# Editing an antibody Fv against a pseudomurein-binding protein

The target was a pseudomurein-binding protein from Methanosphaera, or possibly one domain of it, and the binder was an antibody Fv.

Target sequence: MKIKKEVKKELTKEEYSDFIKKVISINEKQKSMPSYVMIDDVKIYKNEYIEAIENVNKFILENGRHPETITIYVKRRRK

Starting Fv: VH: QVQLVQSGAEVKKPGASVKVSCKASGYTFTSSLIHWVRQAPGQGLEWVGWINPGNGDTFYAQKFRGRVTMTRDTSISTAYMELSRLRSDDTAVYYCARVYSEDENYQIEYWGRGTLVTVSS VL: QAVLTQPPSVSGAPGQRVTISCTGSSSTHSVFALTHWYQQLPGTAPKLLIYGNNRLDSGVPDRFSGSKSGTSASLAITGLQAEDEADYYCQSLDILLIEMVFGGGTQLTVL

Structure prediction before any mutation:
């Protein structure tokens, strides 16, 4: 039996692109990934957005196209 | 068995274009991405991009956007990579490669033998 | 642009153990996914050795092994043999740009 995942935020493809650009910019400036990112006043922690990025990448590599929507799920505060 | 058979060597002048072919056999052509990777003489491997043979979608490395076009012809199970406005530093062996997607690791498991493209005046 | 750094060369005597490192740059430290390793003999296409950090491709001897800790991956070869003399490339995915990235390659010499 699987625990139902709680949705934290849904992004369009364009919103995801903007989020990725923001993460890249922060990573370049501070030489580390941000511990969280704000999207529309919602705080997205690193473990949450890394999972979303990994799911997008799996989708792209599997399907050869970008997903139209991206879901970010609530994760426990640590690993 | 899985094979990727590439077109023969090409010699081009700067400013020209080259179109390399990669014929797939031994698997369902539309089921896997085809990647292109190049290697300049004495240098390392450099990823160029991929094509989805099922729908024709492509994704190019930032360095090659605007100069590379990847296409395919599903009726003959063949992928193509065209590189335009060639310069001498485009001299390389160009490999096509199939990514294994069934275990979610997406490693490059099958490589063509490569096509040497030489760009010289 | 994300970079994977490998030593340009390593060497060992037959029967010895050698390791080849593959390290992401500090600005892209956390952005690389699983790491794969390829062997390239002179004049041939690369051949898959290790995928998913530590899994052997079919037919690869178990004296080859891979590992990853943080942003650093390592290929180890024990019981070194003359036929292991080749170039070795690590490869991963820059998860932000969705680009495949190869390390610069390592020339292994068996003395």
């Amino acid at each position: 039996m699987k625990i139902k995942k709680e949705v934290k935020k849904e992004l369009t493809k364009e919103e995801y692109s903007d989020f990725i650009k923001k993460v890249i910019s922060i990573n370049e400036k501070q030489k580390s990934m941000p511990s969280y990112v704000m999207i529309d006043d919602v705080k997205i922690y690193k473990n949450e957005y890394i999972e979303a990025i990994e799911n997008v990448n799996k989708f792209i590599l599997e399907n050869g196209r970008h997903p139209e929507t991206i879901t970010i799920y609530v994760k426990r505060r640590r690993k | 068995q899985v094979q990727l058979v590439q077109s023969g060597a090409e010699v081009k002048k700067p400013g020209a274009s080259v179109k390399v072919s990669c014929k797939a056999s031994g698997y369902t052509f539309t089921s896997s991405l085809i990647h292109w990777v190049r290697q300049a003489p004495g240098q390392g491997l450099e990823w160029v991009g991929w094509i989805n043979p099922g729908n024709g979608d492509t994704f190019y490395a930032q360095k090659f956007r605007g100069r590379v076009t990847m296409t395919r012809d599903t009726s003959i199970s063949t992928a193509y990579m065209e590189l335009s406005r060639l310069r001498s530093d485009d001299t390389a062996v160009y490999y096509c490669a199939r990514v294994y997607s069934e275990d979610e690791n997406y490693q490059i498991e099958y490589w063509g033998r490569g096509t040497l493209v030489t760009v010289s005046s | 642009q994300a970079v994977l750094t490998q030593p340009p060369s390593v060497s060992g005597a037959p029967g010895q153990r050698v390791t080849i490192s593959c390290t992401g740059s500090s600005s892209t430290h956390s952005v690389f996914a699983l790491t794969h390793w390829y062997q390239q003999l002179p004049g041939t296409a690369p051949k898959l050795l290790i995928y998913g950090n530590n899994r052997l491709d079919s037919g690869v001897p178990d004296r080859f092994s891979g590992s990853k800790s943080g942003t650093s991956a390592s290929l180890a070869i024990t019981g070194l043999q003359a036929e292991d003399e080749a170039d070795y490339y690590c490869q991963s995915l820059d998860i932000l740009l969705i680009e495949m990235v190869f390390g610069g390659g390592t020339q292994l010499t068996v003395l």

Numbering runs sequentially along each chain and follows no antibody scheme. Binder residues are marked VH or VL, and unmarked residues belong to the target.

In the starting model, the Fv covered a largely helical site. CDR-L3 met a nonpolar patch formed by V23, I24 and M33, and also the helix bearing I53, N57 and L61. The VH loops gathered around the end of that helix, from I60 to G64.

Each step edited the template, meaning the best design so far. All structures and effects described here came from computational prediction, and none was confirmed by experiment.

## The helix from I53 to N63 and the neighbouring patch

Step 1 made VH N52L + VL I95P. VH N52 had hydrogen-bonded to the backbone of N63 and rested against G64, while VL I95 had leaned on I53 and formed a hydrogen bond from its own backbone to N57. The pair came out behind in the prediction. No reliable binding geometry emerged, so the new contacts were unknown. Leucine has no side-chain hydrogen-bonding group, and proline restricts the backbone and removes its amide hydrogen, so either edit could have been responsible.

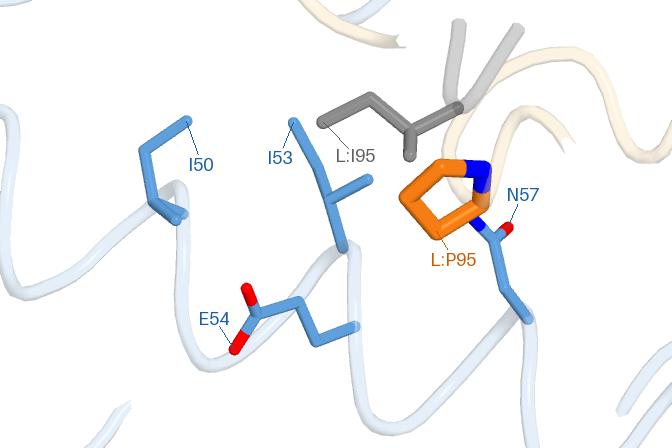
VL I95P is shown near I50, I53, E54 and N57, with the old side chain in gray, the new one in orange and target residues in blue. Here and below, any dashes link polar atoms that lie close in one sampled model; some don't hold up in repeat predictions, and the text doesn't count them.

Step 2, VL L96F, replaced the leucine lying against V23, I24 and M33. The modelled interface deteriorated, and the Fv could not be placed with confidence. Phenylalanine preserved the nonpolar character, which suggested that its larger, rigid ring was the wrong shape for this patch.

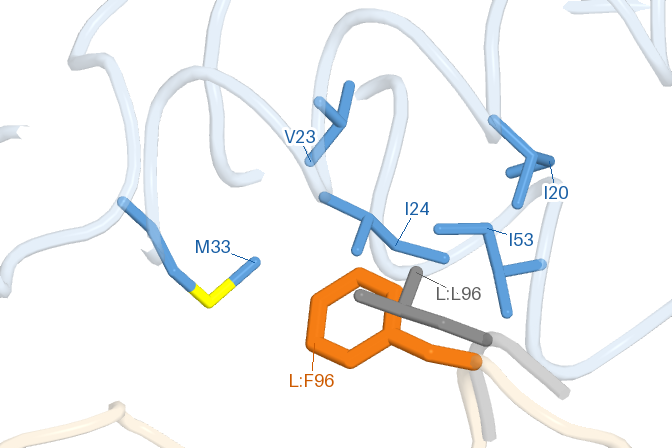
VL L96F is shown with target residues I20, V23, I24, M33 and I53.

In step 3, VH Y106N changed a CDR-H3 tyrosine that had contacted L61. This edit was predicted to diminish binding and left the arrangement of the complex uncertain. A short, polar asparagine probably could not cover the target leucine as an aromatic ring had.

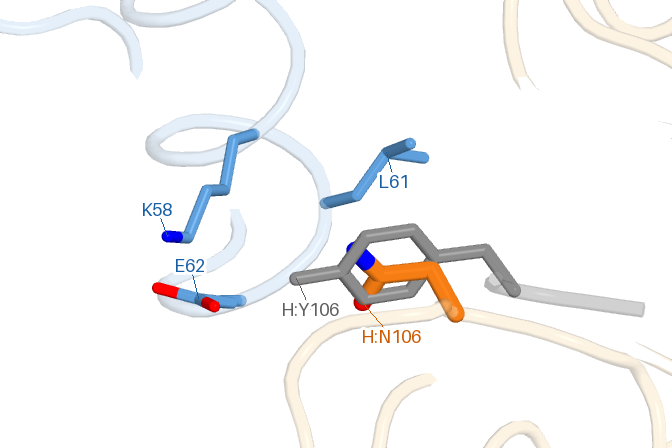
VH Y106N is shown beside target residues K58, L61 and E62.

Step 4 introduced VL I98D where isoleucine had rested on N57. The result was a predicted loss, with no dependable model of the contacts. Shielding a carboxylate from water is costly without a suitable partner, and aspartate may have paid that cost while also giving up nonpolar surface.

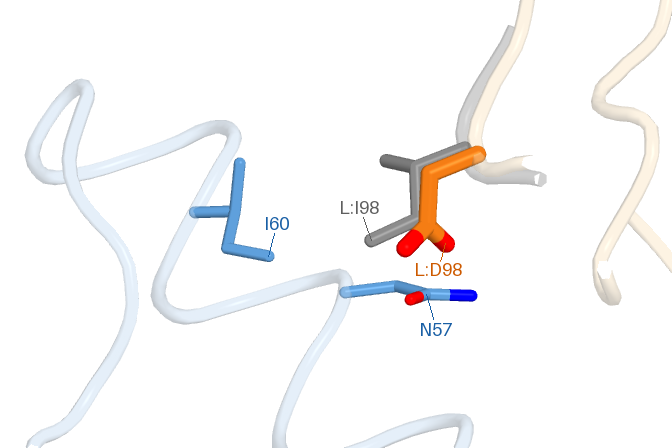
VL I98D is shown next to target residues N57 and I60.

Step 5 combined VH L33I + VL I95P. The CDR-H1 leucine had touched L61 and G64, and VL I95 had engaged I53 and N57. The calculation disfavored the combination and settled on no clear orientation. Proline was a plausible cause, as in step 1, although isoleucine's branching close to the backbone could also have altered the fit at L61. The starting Fv remained the template.

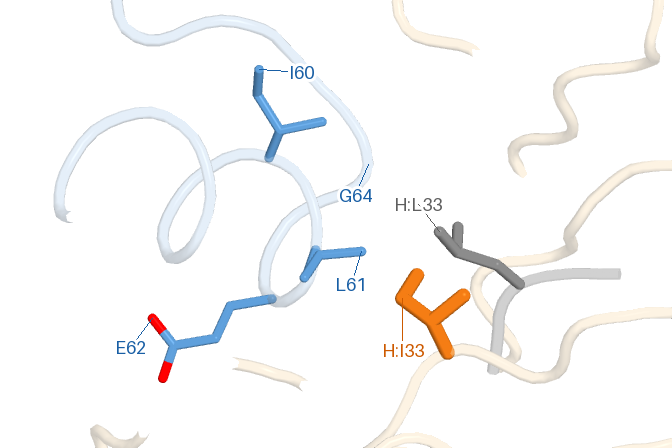
VH L33I is shown with target residues I60, L61, E62 and G64.

## The edges of the site at CDR-H2 and CDR-L1

Step 6 made VH D57N + VL T28D. VH D57 had only grazed G64 and R65, and VL T28 had made marginal contact with N27. The pair was predicted to boost binding greatly, and both edits entered the template.

VH N57 now hydrogen-bonded to the backbone of G64. VL D28 lay against S32, hydrogen-bonded to the backbone of M33 and formed a salt bridge with K46. Elsewhere, VH E104 gained a salt bridge with K58, while VL L93 lost contact with N57. Unlike a charged aspartate, asparagine can donate a hydrogen bond to a backbone carbonyl, whereas aspartate suits a backbone amide with a lysine nearby. Each edit thus had a plausible benefit, but their contributions could not be separated.

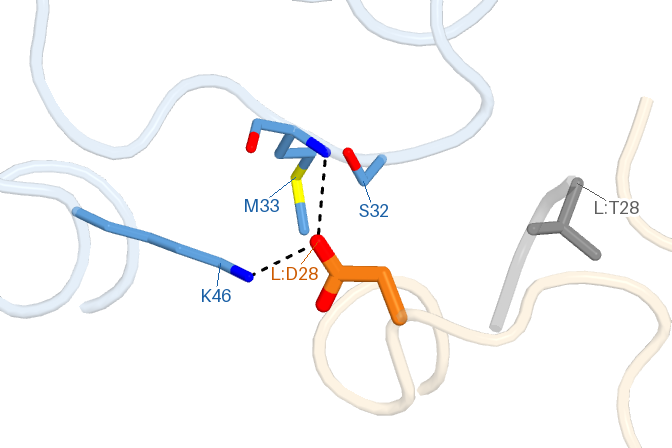
VL T28D is shown with target residues S32, M33 and K46.

## CDR-L3 at the centre and CDR-H2 at the helix end

Step 7, VL I95L, exchanged the isoleucine on I53 for its isomer. The variant came out far behind the template in the prediction. Its backbone hydrogen bond to N57 survived, but the leucine contacted E54 in place of I53, and VL L93 picked up a contact with L61. Trading a nonpolar partner for a charged one probably made for poorer packing, and keeping the hydrogen bond was not enough to compensate.

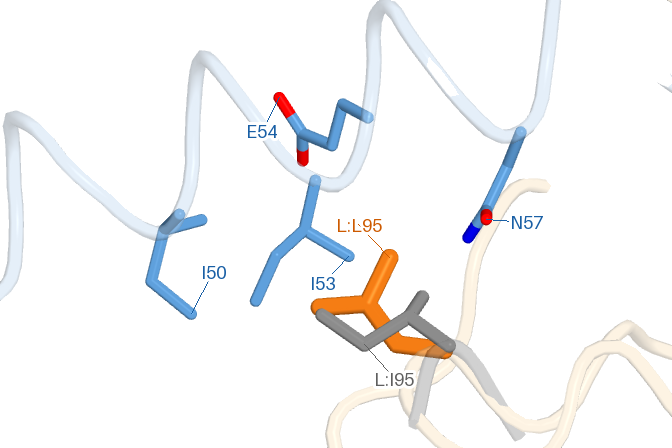
VL I95L is shown alongside target residues I50, I53, E54 and N57.

In step 8, VL L97P + VL I98T altered adjacent residues, the first lightly brushing I24 and the second lying on N57. A large predicted loss followed, and the contacts could not be resolved. Proline may have distorted CDR-L3, or the smaller, more polar threonine may have covered the helix less well.

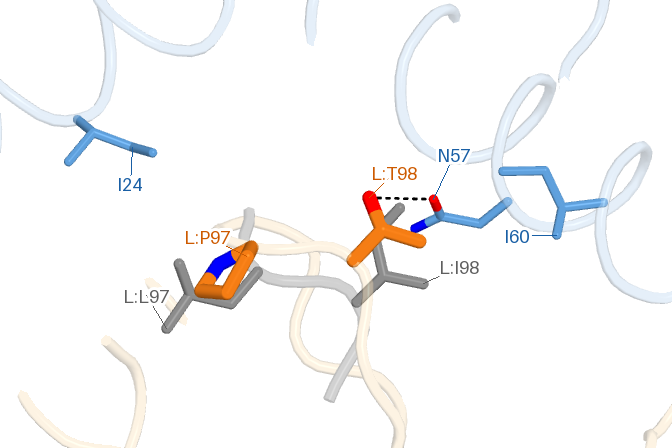
VL L97P + VL I98T is shown with target residues I24, N57 and I60.

Step 9 paired VL I95P + VL I98D, replacing isoleucines that had both engaged N57, with VL I95 also touching I53. The modelled interface deteriorated sharply, leaving no trustworthy placement. The aspartate had already been disfavored alone in step 4, so this result could not establish how much the proline added.

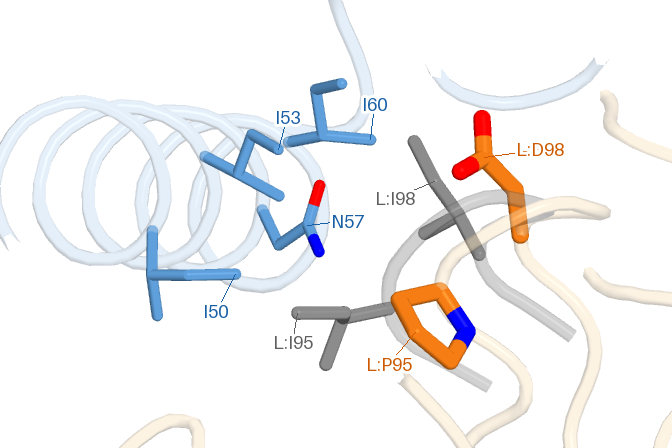
VL I95P + VL I98D is shown near target residues I50, I53, N57 and I60.

Step 10 tried VH N52H + VL L96K. VH N52 had bonded to the N63 backbone beside G64, and VL L96 in this template sat among V23, I24, N27 and M33. The pair was strongly disfavored by the calculation, and its binding mode was unclear. Lysine would have brought a charge into a mostly nonpolar patch, and the bulkier histidine might not have reproduced asparagine's hydrogen-bond geometry.

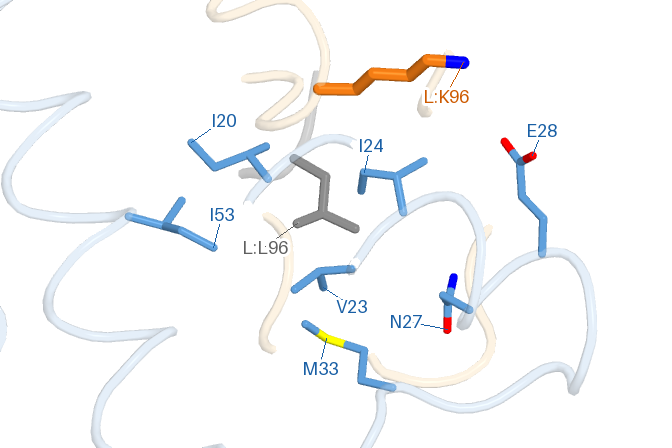
VL L96K is shown amid target residues including V23, I24, N27 and M33.

Step 11 made VH N55H + VL I98E. The asparagine had only skimmed N63 and G64, whereas the isoleucine had pressed against N57. Together the edits were predicted to diminish binding substantially, and no credible complex was obtained. Glutamate may have shared aspartate's difficulty at this position despite its longer reach, though an effect of the histidine could not be excluded.

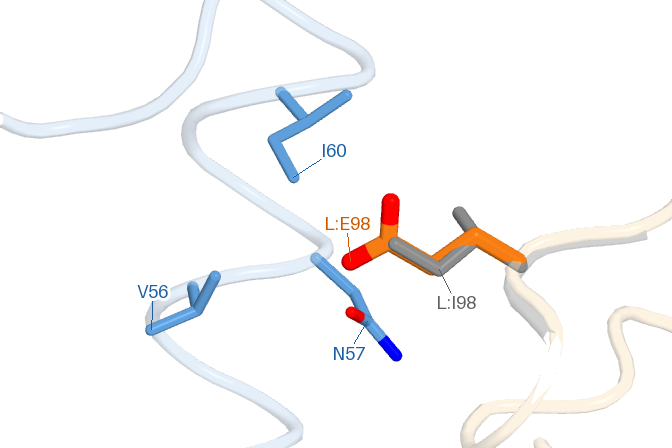
VL I98E is shown beside target residues V56, N57 and I60.

In step 12, VL L96I moved the branch point of the side chain touching V23, I24, N27 and M33. The prediction put this variant far behind and gave it no firm position on the target. Since size and hydrophobicity had hardly changed, the patch appeared to prefer leucine's particular shape, consistent with the phenylalanine result in step 2.

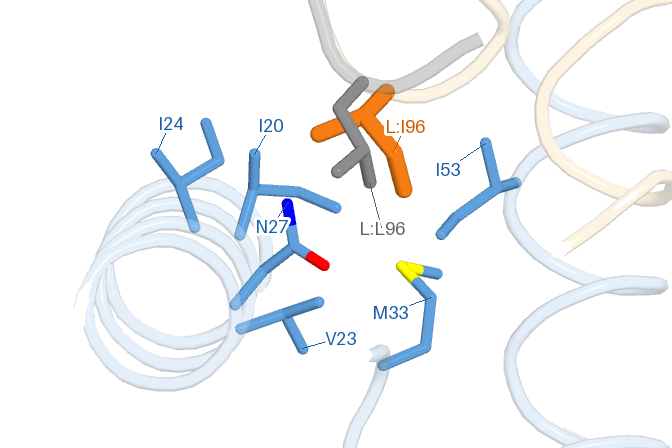
VL L96I is shown with target residues I20, V23, I24, N27, M33 and I53.

Step 13 combined VH N57I + VL L96R, replacing the asparagine bonded to the G64 backbone and the same leucine on the nonpolar patch. The predicted loss was large, and the new contacts remained undetermined. Isoleucine could not supply a side-chain hydrogen bond, and a long, charged arginine seemed ill suited to a position that had not tolerated even leucine's isomer.

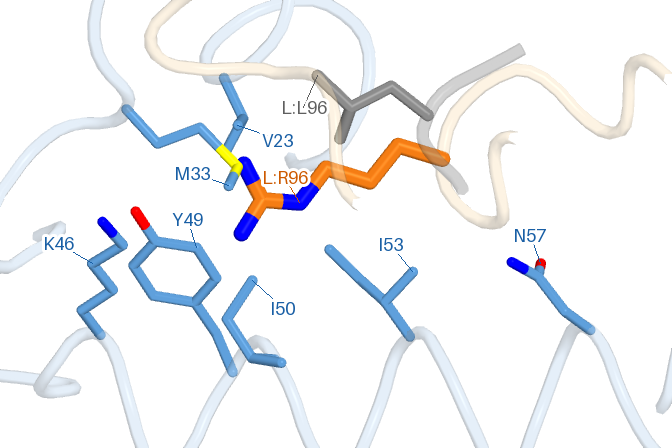
VL L96R is shown among target residues including V23, M33, Y49 and I53.

## CDR-L1 beside M33

Step 14, VL V31L, lengthened a side chain that had rested on M33. The modelled interface improved, and the edit was carried into the template. The leucine itself only brushed M33, but contacts appeared elsewhere: VH S101 met E62, and VL L93 and VL I98 both reached L61. The local contacts did not explain the gain, which may have come from a small shift in how the Fv sat on the helix.

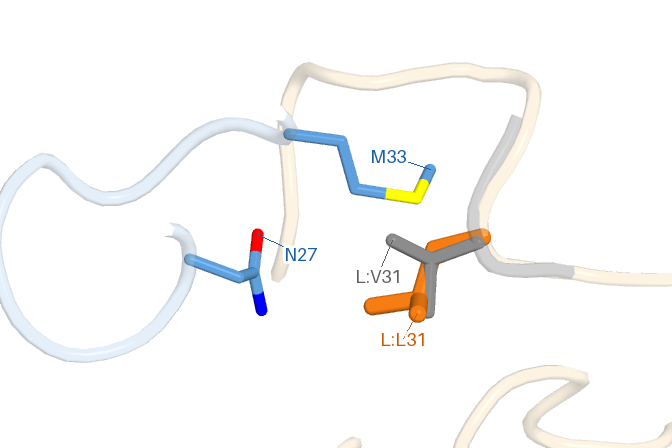
VL V31L is shown next to target residues N27 and M33.

## The VH loops and CDR-L3 along the helix

Step 15 made VH N52I + VL I95P, changing the asparagine at N63 and G64 and the isoleucine at I53 and N57. The calculation heavily disfavored this variant and offered no reliable structure for the complex. As in step 1, likely causes were the loss of a polar side chain facing the target backbone, a proline constraining CDR-L3, or both.

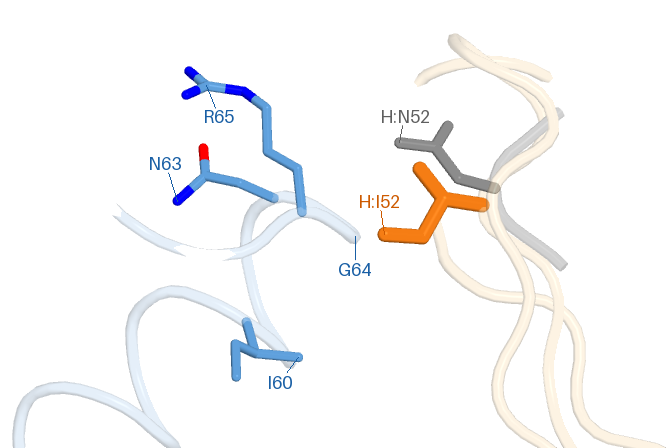
VH N52I is shown with target residues I60, N63, G64 and R65.

Step 16 introduced VH S32Y + VL I98D. The serine had made no consistent target contact, while VL I98 by now touched both N57 and L61. The modelled interface deteriorated markedly, and the docking geometry was uncertain. Aspartate would have put a charge beside nonpolar L61, in keeping with the other losses involving acids here, although the bulky tyrosine might also have disturbed CDR-H1.

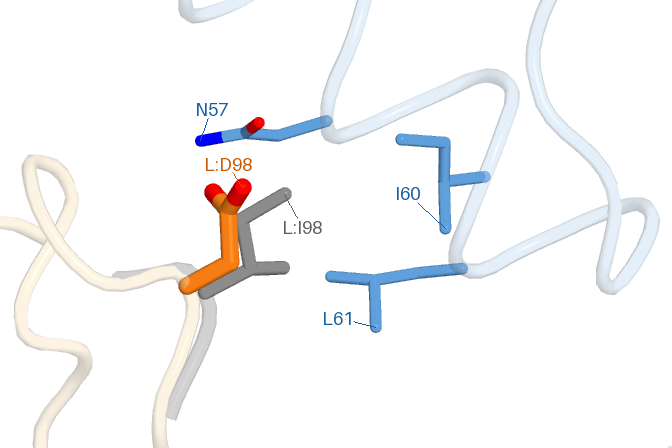
VL I98D is shown near target residues N57, I60 and L61.

## The whole interface

The best design was the template from step 14, carrying VH D57N + VL T28D + VL V31L. It came out far ahead of the starting Fv in the prediction, and its interface was modelled with confidence.

Final Fv: VH: QVQLVQSGAEVKKPGASVKVSCKASGYTFTSSLIHWVRQAPGQGLEWVGWINPGNGNTFYAQKFRGRVTMTRDTSISTAYMELSRLRSDDTAVYYCARVYSEDENYQIEYWGRGTLVTVSS VL: QAVLTQPPSVSGAPGQRVTISCTGSSSDHSLFALTHWYQQLPGTAPKLLIYGNNRLDSGVPDRFSGSKSGTSASLAITGLQAEDEADYYCQSLDILLIEMVFGGGTQLTVL

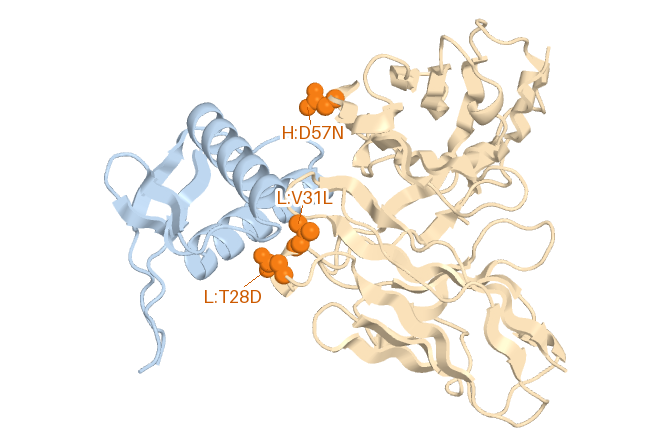
The final complex is shown with the target in pale blue, the binder in pale orange and the side chains that differ from the start as orange spheres.

Against this target, the predictions favored a closely fitted nonpolar centre. They preferred isoleucine at VL 95 against I53, leucine at VL 96 among V23, I24, N27 and M33, isoleucine at VL 98 over N57 and L61, and tyrosine at VH 106 over K58 and L61. VH L33, VH W50 and VL L93 completed the cover of I60 and L61, though none was tested alone.

Around that centre, the favored design placed asparagines at VH 52 and VH 57 to bond with the backbone of N63 and G64, and aspartate at VL 28 to meet K46 and the M33 backbone. Support for these polar choices came only from paired edits. Leucine at VL 31 was favored on its own, perhaps through an indirect effect.

The predictions argued against reshaping VL 95 or VL 96, even by swapping leucine and isoleucine, against an acid at VL 98, and against trading the VH 106 ring for a small polar group. Every variant with a new proline in CDR-L3, a positive charge at VL 96 or a replacement for VH N52 was also disfavored, though always in the company of another edit.